# Designing a nanobody against a bacterial four helix bundle

The surface this nanobody covers is mostly helical: a hydrophobic stretch that runs into a cluster of charged side chains, flanked by the target's N-terminus and a loop. The target is a four helix bundle protein from the Terrabacteria group.

Target sequence: MNEDQLKERTKQLAIKSIQVVQDLPSDSTVQVLGRQLVRSATSVGANYRAACRARSGPEMLAKLGLVVEEADESQYWLELLAEVLNDRSDDFAPLHREFNEIVAICVASRKSLHRRLSETRGERE

Starting nanobody: QVQLVESGGGLVQAGGSLRLSCAASGSISGMNIMGWYRQAPGKQRELVAAIFGGDVTAYADSVKGRFTISRDNAKNTVYLQMNSLKPGDTAVYYCNLDQVTPEGVTEYWGQGTQVTVSS

Co-folded model of the target and the binder:
């Protein structure tokens, strides 16, 4: 029942991602990856906030699904950045771990929510 | 460890009302999803109502319009207001909590509270 903690956690993750991107080299390929990361990382927090304001169970499932997708995508951009800038992998690894935890939490949340919704109708999924 | 304590059950005449409470205590962490289940003698346990983040709720068809689930986040407490009770509502009512963490989901259950609706 303490969803405010995860709202704050995803907000701080977005801020840290922005800060890492601000320190990236000016190389055009690296800058493209940085822009992709900022978009997906900020979308994680935005979609989690939307999930907390859902008006129905199906809407909440959908918004949590978007959180998982954007967090997984953020991990992908960090993996590419770590390959291209392998001398800076220490900058990317903490963010990658945090996105992985967000994925795990939201996947488990969606499973529990989905089960409860199915049980109210006698459905199995 | 999380502990769930139900209260508010009892004997009531058909058409009456009861309010169940479930207080959660202990090592509460992560996101939590709570609900009420019930089990009549010789029947399988069934979900009655659930409450999620953002106060999104879901109800079994058999209780929709008569029962209302709500929560008080400051007290880690969930309520079930049961109105227009029928003899078919007679069951042991269980509180359930799913604690969601990166490691997965841990289910907690209360000991149950008896609700008996007489005709």

Numbering is sequential along each chain, with no antibody scheme applied. All structures and outcomes here are computed, and none has been checked by experiment.

At the start, the binder's CDR3 lies along target Ile105, Ala108 and Ser109, with binder Asp98 forming salt bridges to target Arg115 and Arg116. Binder Phe52, in CDR2, rests against target Met60, Leu113 and Arg116. Each variant edits the running best, initially this design, and is compared with it.

## 1. G54S and Y59R

These CDR2 edits leave predicted affinity essentially unchanged. Binder Ser54 keeps glycine's backbone hydrogen bond to target Glu3, an interaction that needs no particular side chain. Arg59 only grazes target Thr120, as the tyrosine did. Neither edit is carried forward.

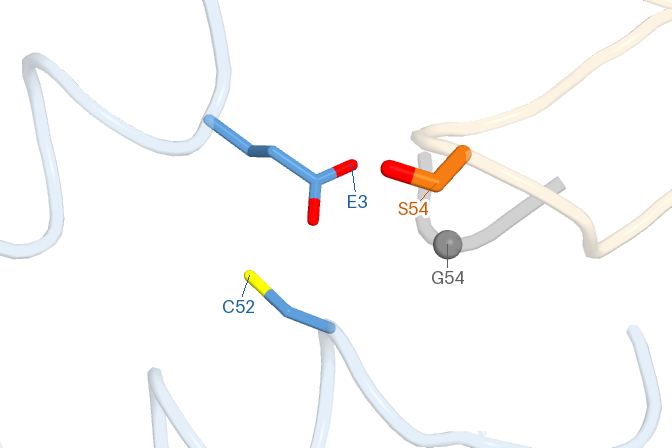
G54S near target Glu3 and Cys52, with the old side chain gray, the new one orange and target residues blue. These views use one predicted model apiece and draw its polar contacts as dashes; the discussion ignores those that don't recur across predictions.

## 2. N32D and V105D

With N32D in CDR1 and V105D in CDR3, the modelled interface deteriorates sharply. Binder Val105 sat against target Ala108, whereas aspartate merely brushes target Ser112 and Arg115. Binder position 32 loses its faint contact with target Met1. Trading a hydrophobic contact for a poorly paired charge is a plausible cause, though either edit could contribute.

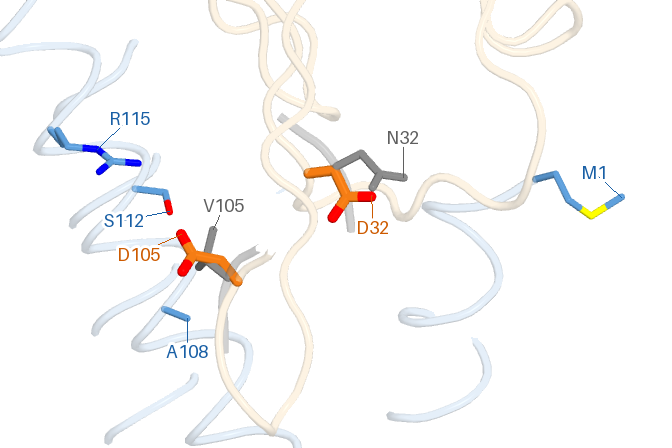
V105D and N32D with target Met1, Ala108, Ser112 and Arg115.

## 3. G35R and G54D

Predicted affinity falls with G35R in CDR1 and G54D in CDR2, and the binder adopts a different pose. Where glycine hardly reached target Arg116, binder Arg35 brings a like charge close to it, while hydrogen bonding to target Thr120. Binder Asp54 leaves target Glu3 for Arg55, Ser56 and a salt bridge with Arg124. Charge repulsion at either original site may explain the move.

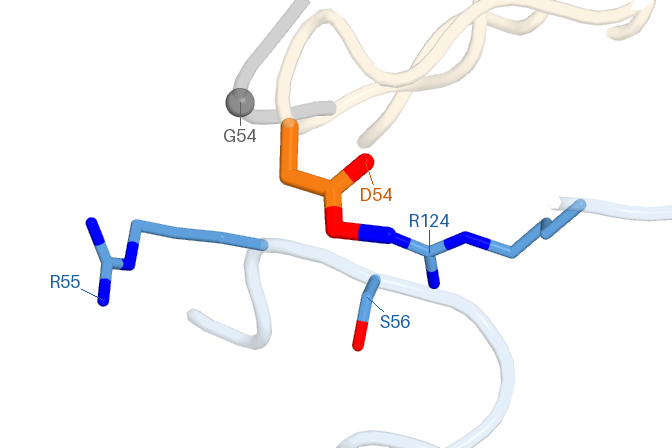
G54D with target Arg55, Ser56 and Arg124, the old binder laid onto the new pose.

## 4. V100I and E103G

This CDR3 pair is predicted to stabilize the complex and becomes the running best. Binder Ile100 meets the same target residues as valine: Ile105, Ala108 and Ser109. Position 103 has no lasting contact before or after, and binder Met31 loses touch with target Leu6. Isoleucine may fill the site better, or glycine may relax the loop, but the contacts do not settle it.

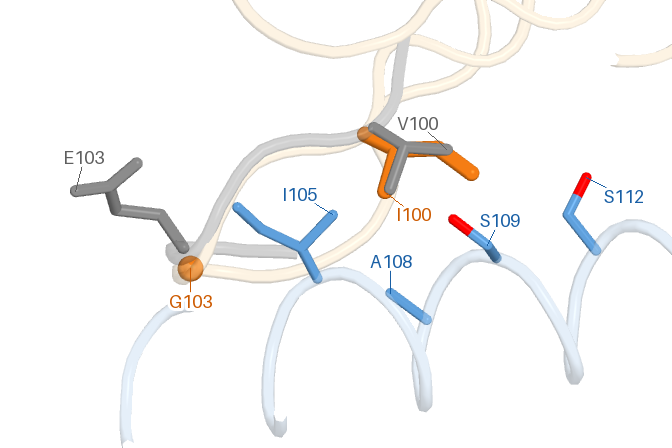
V100I and E103G with target Ile105, Ala108, Ser109 and Ser112.

## 5. G53S and G54S

Two serines in CDR2 are predicted to destabilize the complex. Binder Gly53 had a backbone hydrogen bond to target Glu3, which Ser53 lacks, while Ser54 settles against target Cys52. The salt bridge from binder Arg71 to Glu3 also goes, as does binder Phe52's contact with target Met60. Since G54S was tolerated in variant 1, Ser53 is the likelier cause.

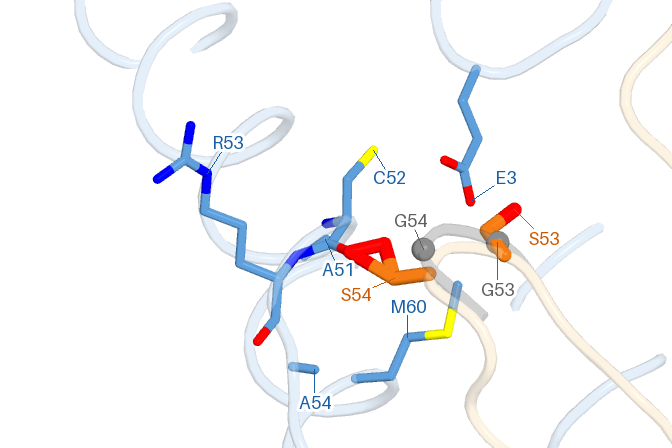
G53S and G54S with target residues including Glu3, Cys52 and Met60.

## 6. L97Y and I100H

Predicted affinity falls steeply after these CDR3 edits. Binder His100 hydrogen bonds to target Ser109 and Ser112 but gives up isoleucine's contact with target Ile105. Tyr97 loses leucine's marginal contact with target Arg116. The new hydrogen bonds may be poor compensation for hydrophobic packing, although the tyrosine could also disturb the loop.

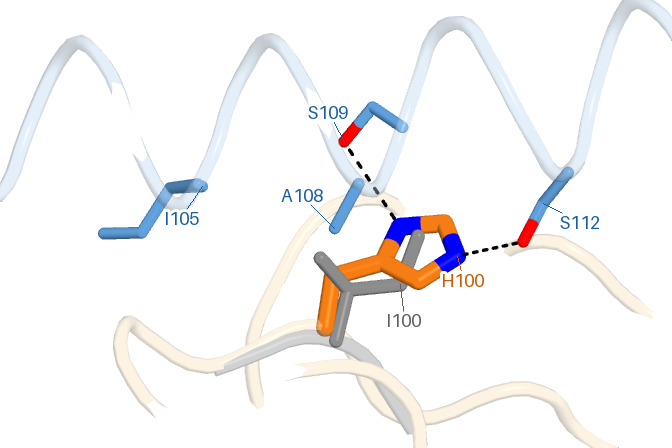
I100H with target Ile105, Ala108, Ser109 and Ser112.

## 7. A50R and G104R

Arginines at CDR2 position 50 and CDR3 position 104 make the modelled interface deteriorate badly, and the pose changes. Binder Ala50 fitted against target Arg116. Arg50 puts a positive charge beside it, probably an unfavorable arrangement despite hydrogen bonds to the backbone of target Leu117 and Glu119. Binder position 104 stays peripheral, skimming target Ser112 instead of Ala108.

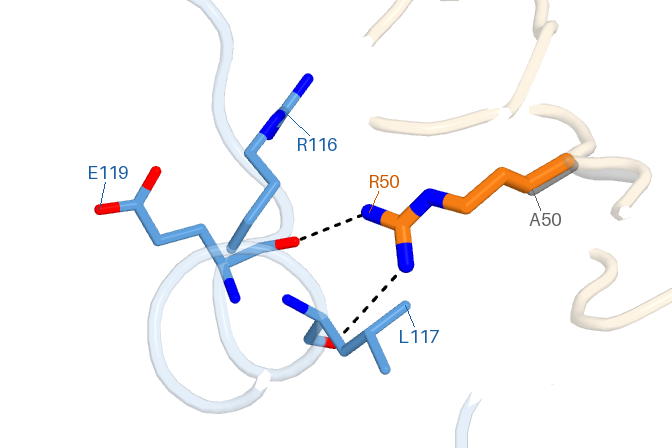
A50R with target Arg116, Leu117 and Glu119, the old binder laid onto the new pose.

## 8. G35R and L97I

Together, G35R and L97I are predicted to destabilize the complex severely. Both original binder residues lay just within reach of target Arg116, but the variant has no reliable placement, so its contacts cannot be read. Repulsion from Arg35 would fit variant 3, though L97I is not cleared.

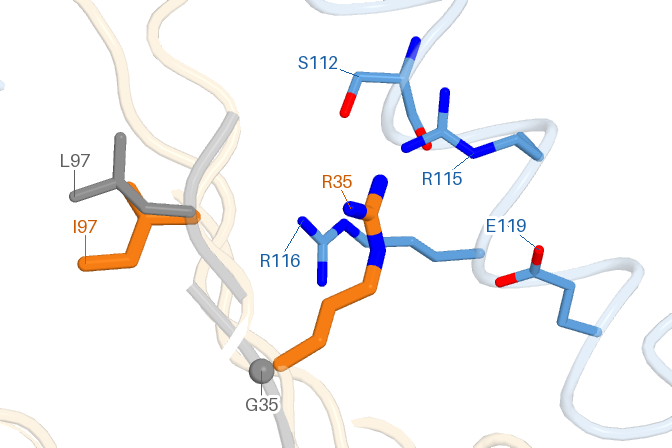
G35R and L97I with target Ser112, Arg115, Arg116 and Glu119, the variant laid onto the earlier design's pose.

## 9. A58Q and I100F

A58Q in CDR2 with I100F in CDR3 brings a large fall in predicted affinity. Binder Ala58 lightly touched target Leu117 and Thr120, and Ile100 nestled against the helix at target Ala108. How the replacements sit is too uncertain to say. Considering variant 6 as well, a ring may fit position 100 poorly, but neither variant isolates that change.

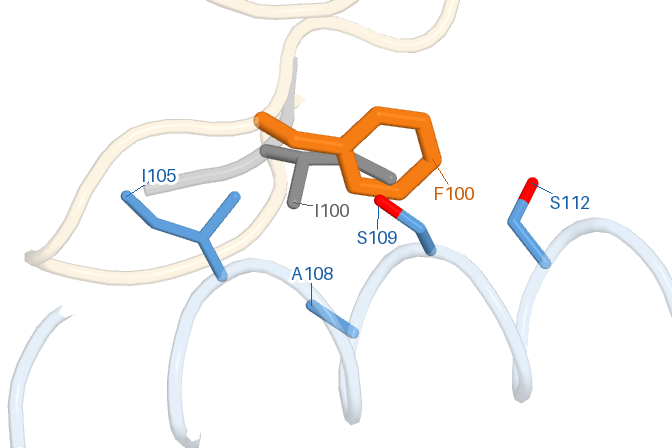
I100F with target Ile105, Ala108, Ser109 and Ser112.

## 10. M31I and G53M

The modelled interface improves with M31I in CDR1 and G53M in CDR2, giving a new running best. Binder position 31 exchanges a backbone hydrogen bond with target Met1 for packing against target Asn2 and Glu3. Binder Met53 drops glycine's hydrogen bond to Glu3 but lies against that residue and target Met60. Methionine may offer nonpolar reach that serine lacked, though credit belongs to the pair.

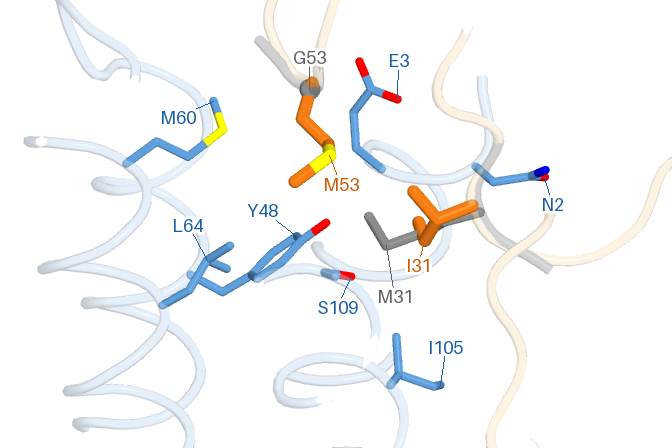
M31I and G53M with target residues including Asn2, Glu3 and Met60.

## 11. G30N and V56F

Predicted affinity holds steady with G30N in CDR1 and V56F in CDR2. Binder Asn30 retains a backbone hydrogen bond to target Asn2 and adds packing and a hydrogen bond with target Gln5. Binder Phe56 extends valine's contacts with target Ser56 and Met60 to Arg55 and Gly57. The extra contacts bring no evident benefit, and the running best stands.

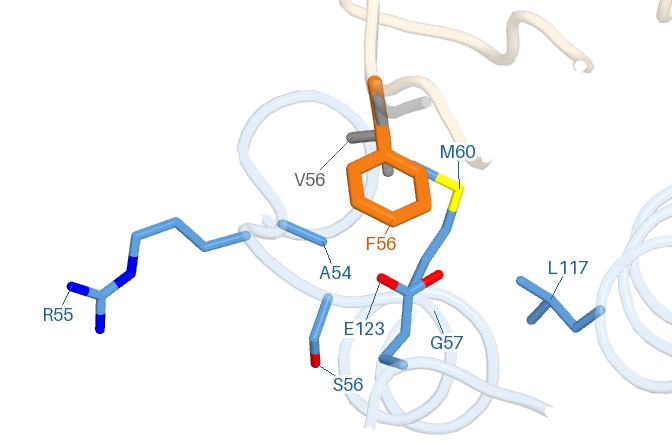
V56F with target residues including Arg55, Ser56, Gly57 and Met60.

## 12. G30N and D98V

Pairing G30N with D98V in CDR3 is predicted to destabilize the complex. Binder Asp98 hydrogen bonded to target Ser112 and formed salt bridges with target Arg115 and Arg116, none of which valine can do. Binder Asn30 now only grazes target Met1 and Asn2, without glycine's hydrogen bond. Because G30N was tolerated in variant 11, the missing carboxylate is the stronger suspect.

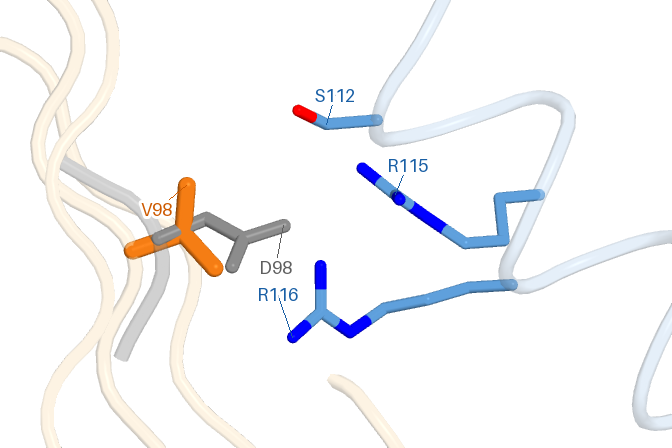
D98V with target Ser112, Arg115 and Arg116.

## 13. G30F and G35E

With these CDR1 edits, the modelled interface deteriorates. Binder Phe30 leans on target Gln5 and Leu6 but loses the backbone hydrogen bond to target Asn2. Binder Glu35 gains a salt bridge to target Arg116, while binder Ile33 loses its packing and backbone hydrogen bond there. Even a complementary charge may cost something if it displaces existing contacts.

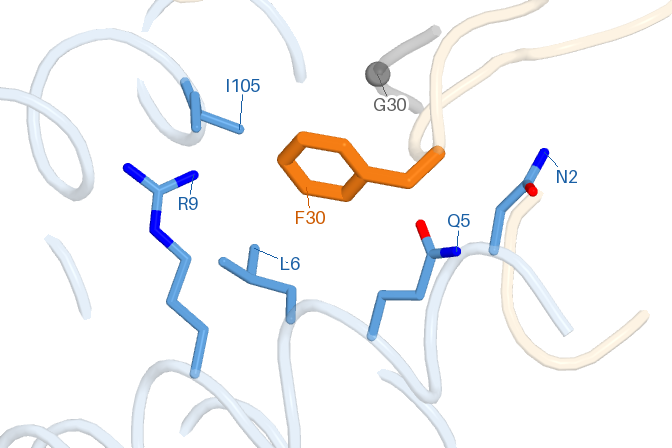
G30F with target residues including Asn2, Gln5 and Leu6.

## 14. V56F and P102A

V56F with P102A in CDR3 has no clear effect on predicted affinity. Binder Phe56 again spreads across the target's Arg55 to Met60 stretch. Binder Ala102 keeps proline's contact with target Glu101 but not with Ile105. Both positions appear fairly tolerant, and neither edit is kept.

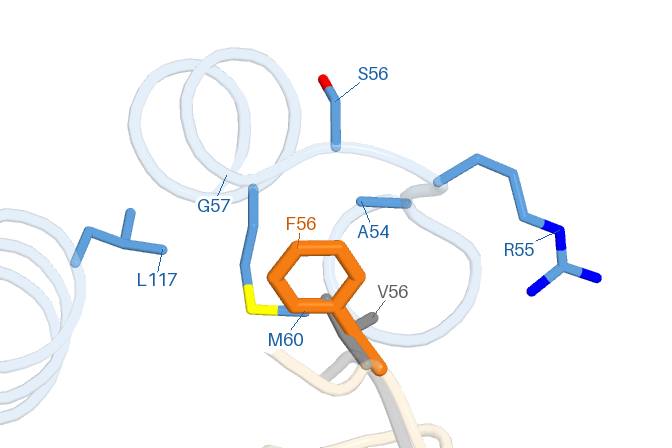
V56F with target residues including Ala54, Arg55, Ser56 and Met60.

## 15. I28L and G30Q

Predicted affinity rises with these CDR1 edits, and both are kept. Binder Gln30 preserves a backbone hydrogen bond to target Asn2, rests against target Gln5 and hydrogen bonds to target Arg9, which the shorter asparagine did not reach. Binder Met53 also gains target Leu64. Position 28 stays off the interface, so glutamine is the more obvious explanation, though leucine could act indirectly.

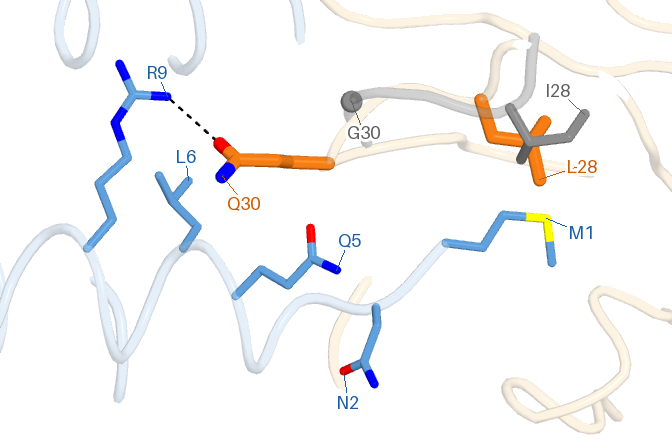
G30Q and I28L with target residues including Asn2, Gln5 and Arg9.

## What this target wants from a binder

Variant 15 is the best design overall, carrying I28L, G30Q, M31I, G53M, V100I and E103G. Its interface is confidently modelled and greatly improved over the start.

Final nanobody: QVQLVESGGGLVQAGGSLRLSCAASGSLSQINIMGWYRQAPGKQRELVAAIFMGDVTAYADSVKGRFTISRDNAKNTVYLQMNSLKPGDTAVYYCNLDQITPGGVTEYWGQGTQVTVSS

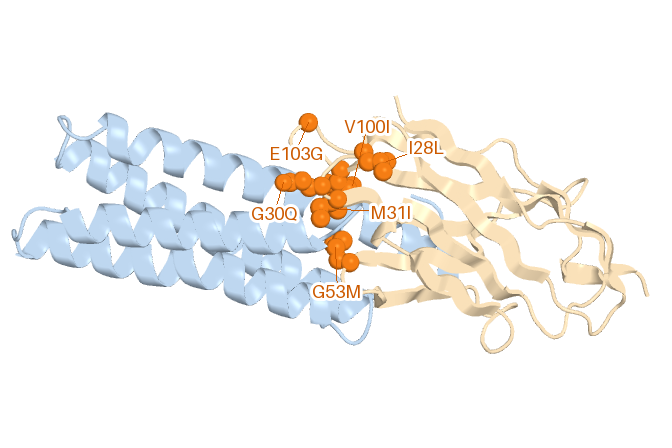
The final complex, target pale blue and binder pale orange, with side chains that differ from the start as orange spheres.

Around target Arg115 and Arg116, the predictions favor an aspartate at binder position 98 and small residues at 35 and 50. Binder Ile33, Leu47, Phe52 and Asn96 also engage Arg116, and Tyr37 reaches target Glu119, though these were never edited.

Along target Ile105 and Ala108, they favor aliphatic side chains, as in binder Ile100 and Val105. Near target Met60 and Leu64, the favored designs have a flexible nonpolar methionine at binder position 53. At the target's N-terminus, they place isoleucine at 31 and a long, polar glutamine at 30.

The predictions argue against arginine beside target Arg116, rings at binder position 100, a charge at 105 and removal of Asp98. Because the edits came in pairs, these preferences remain inferences.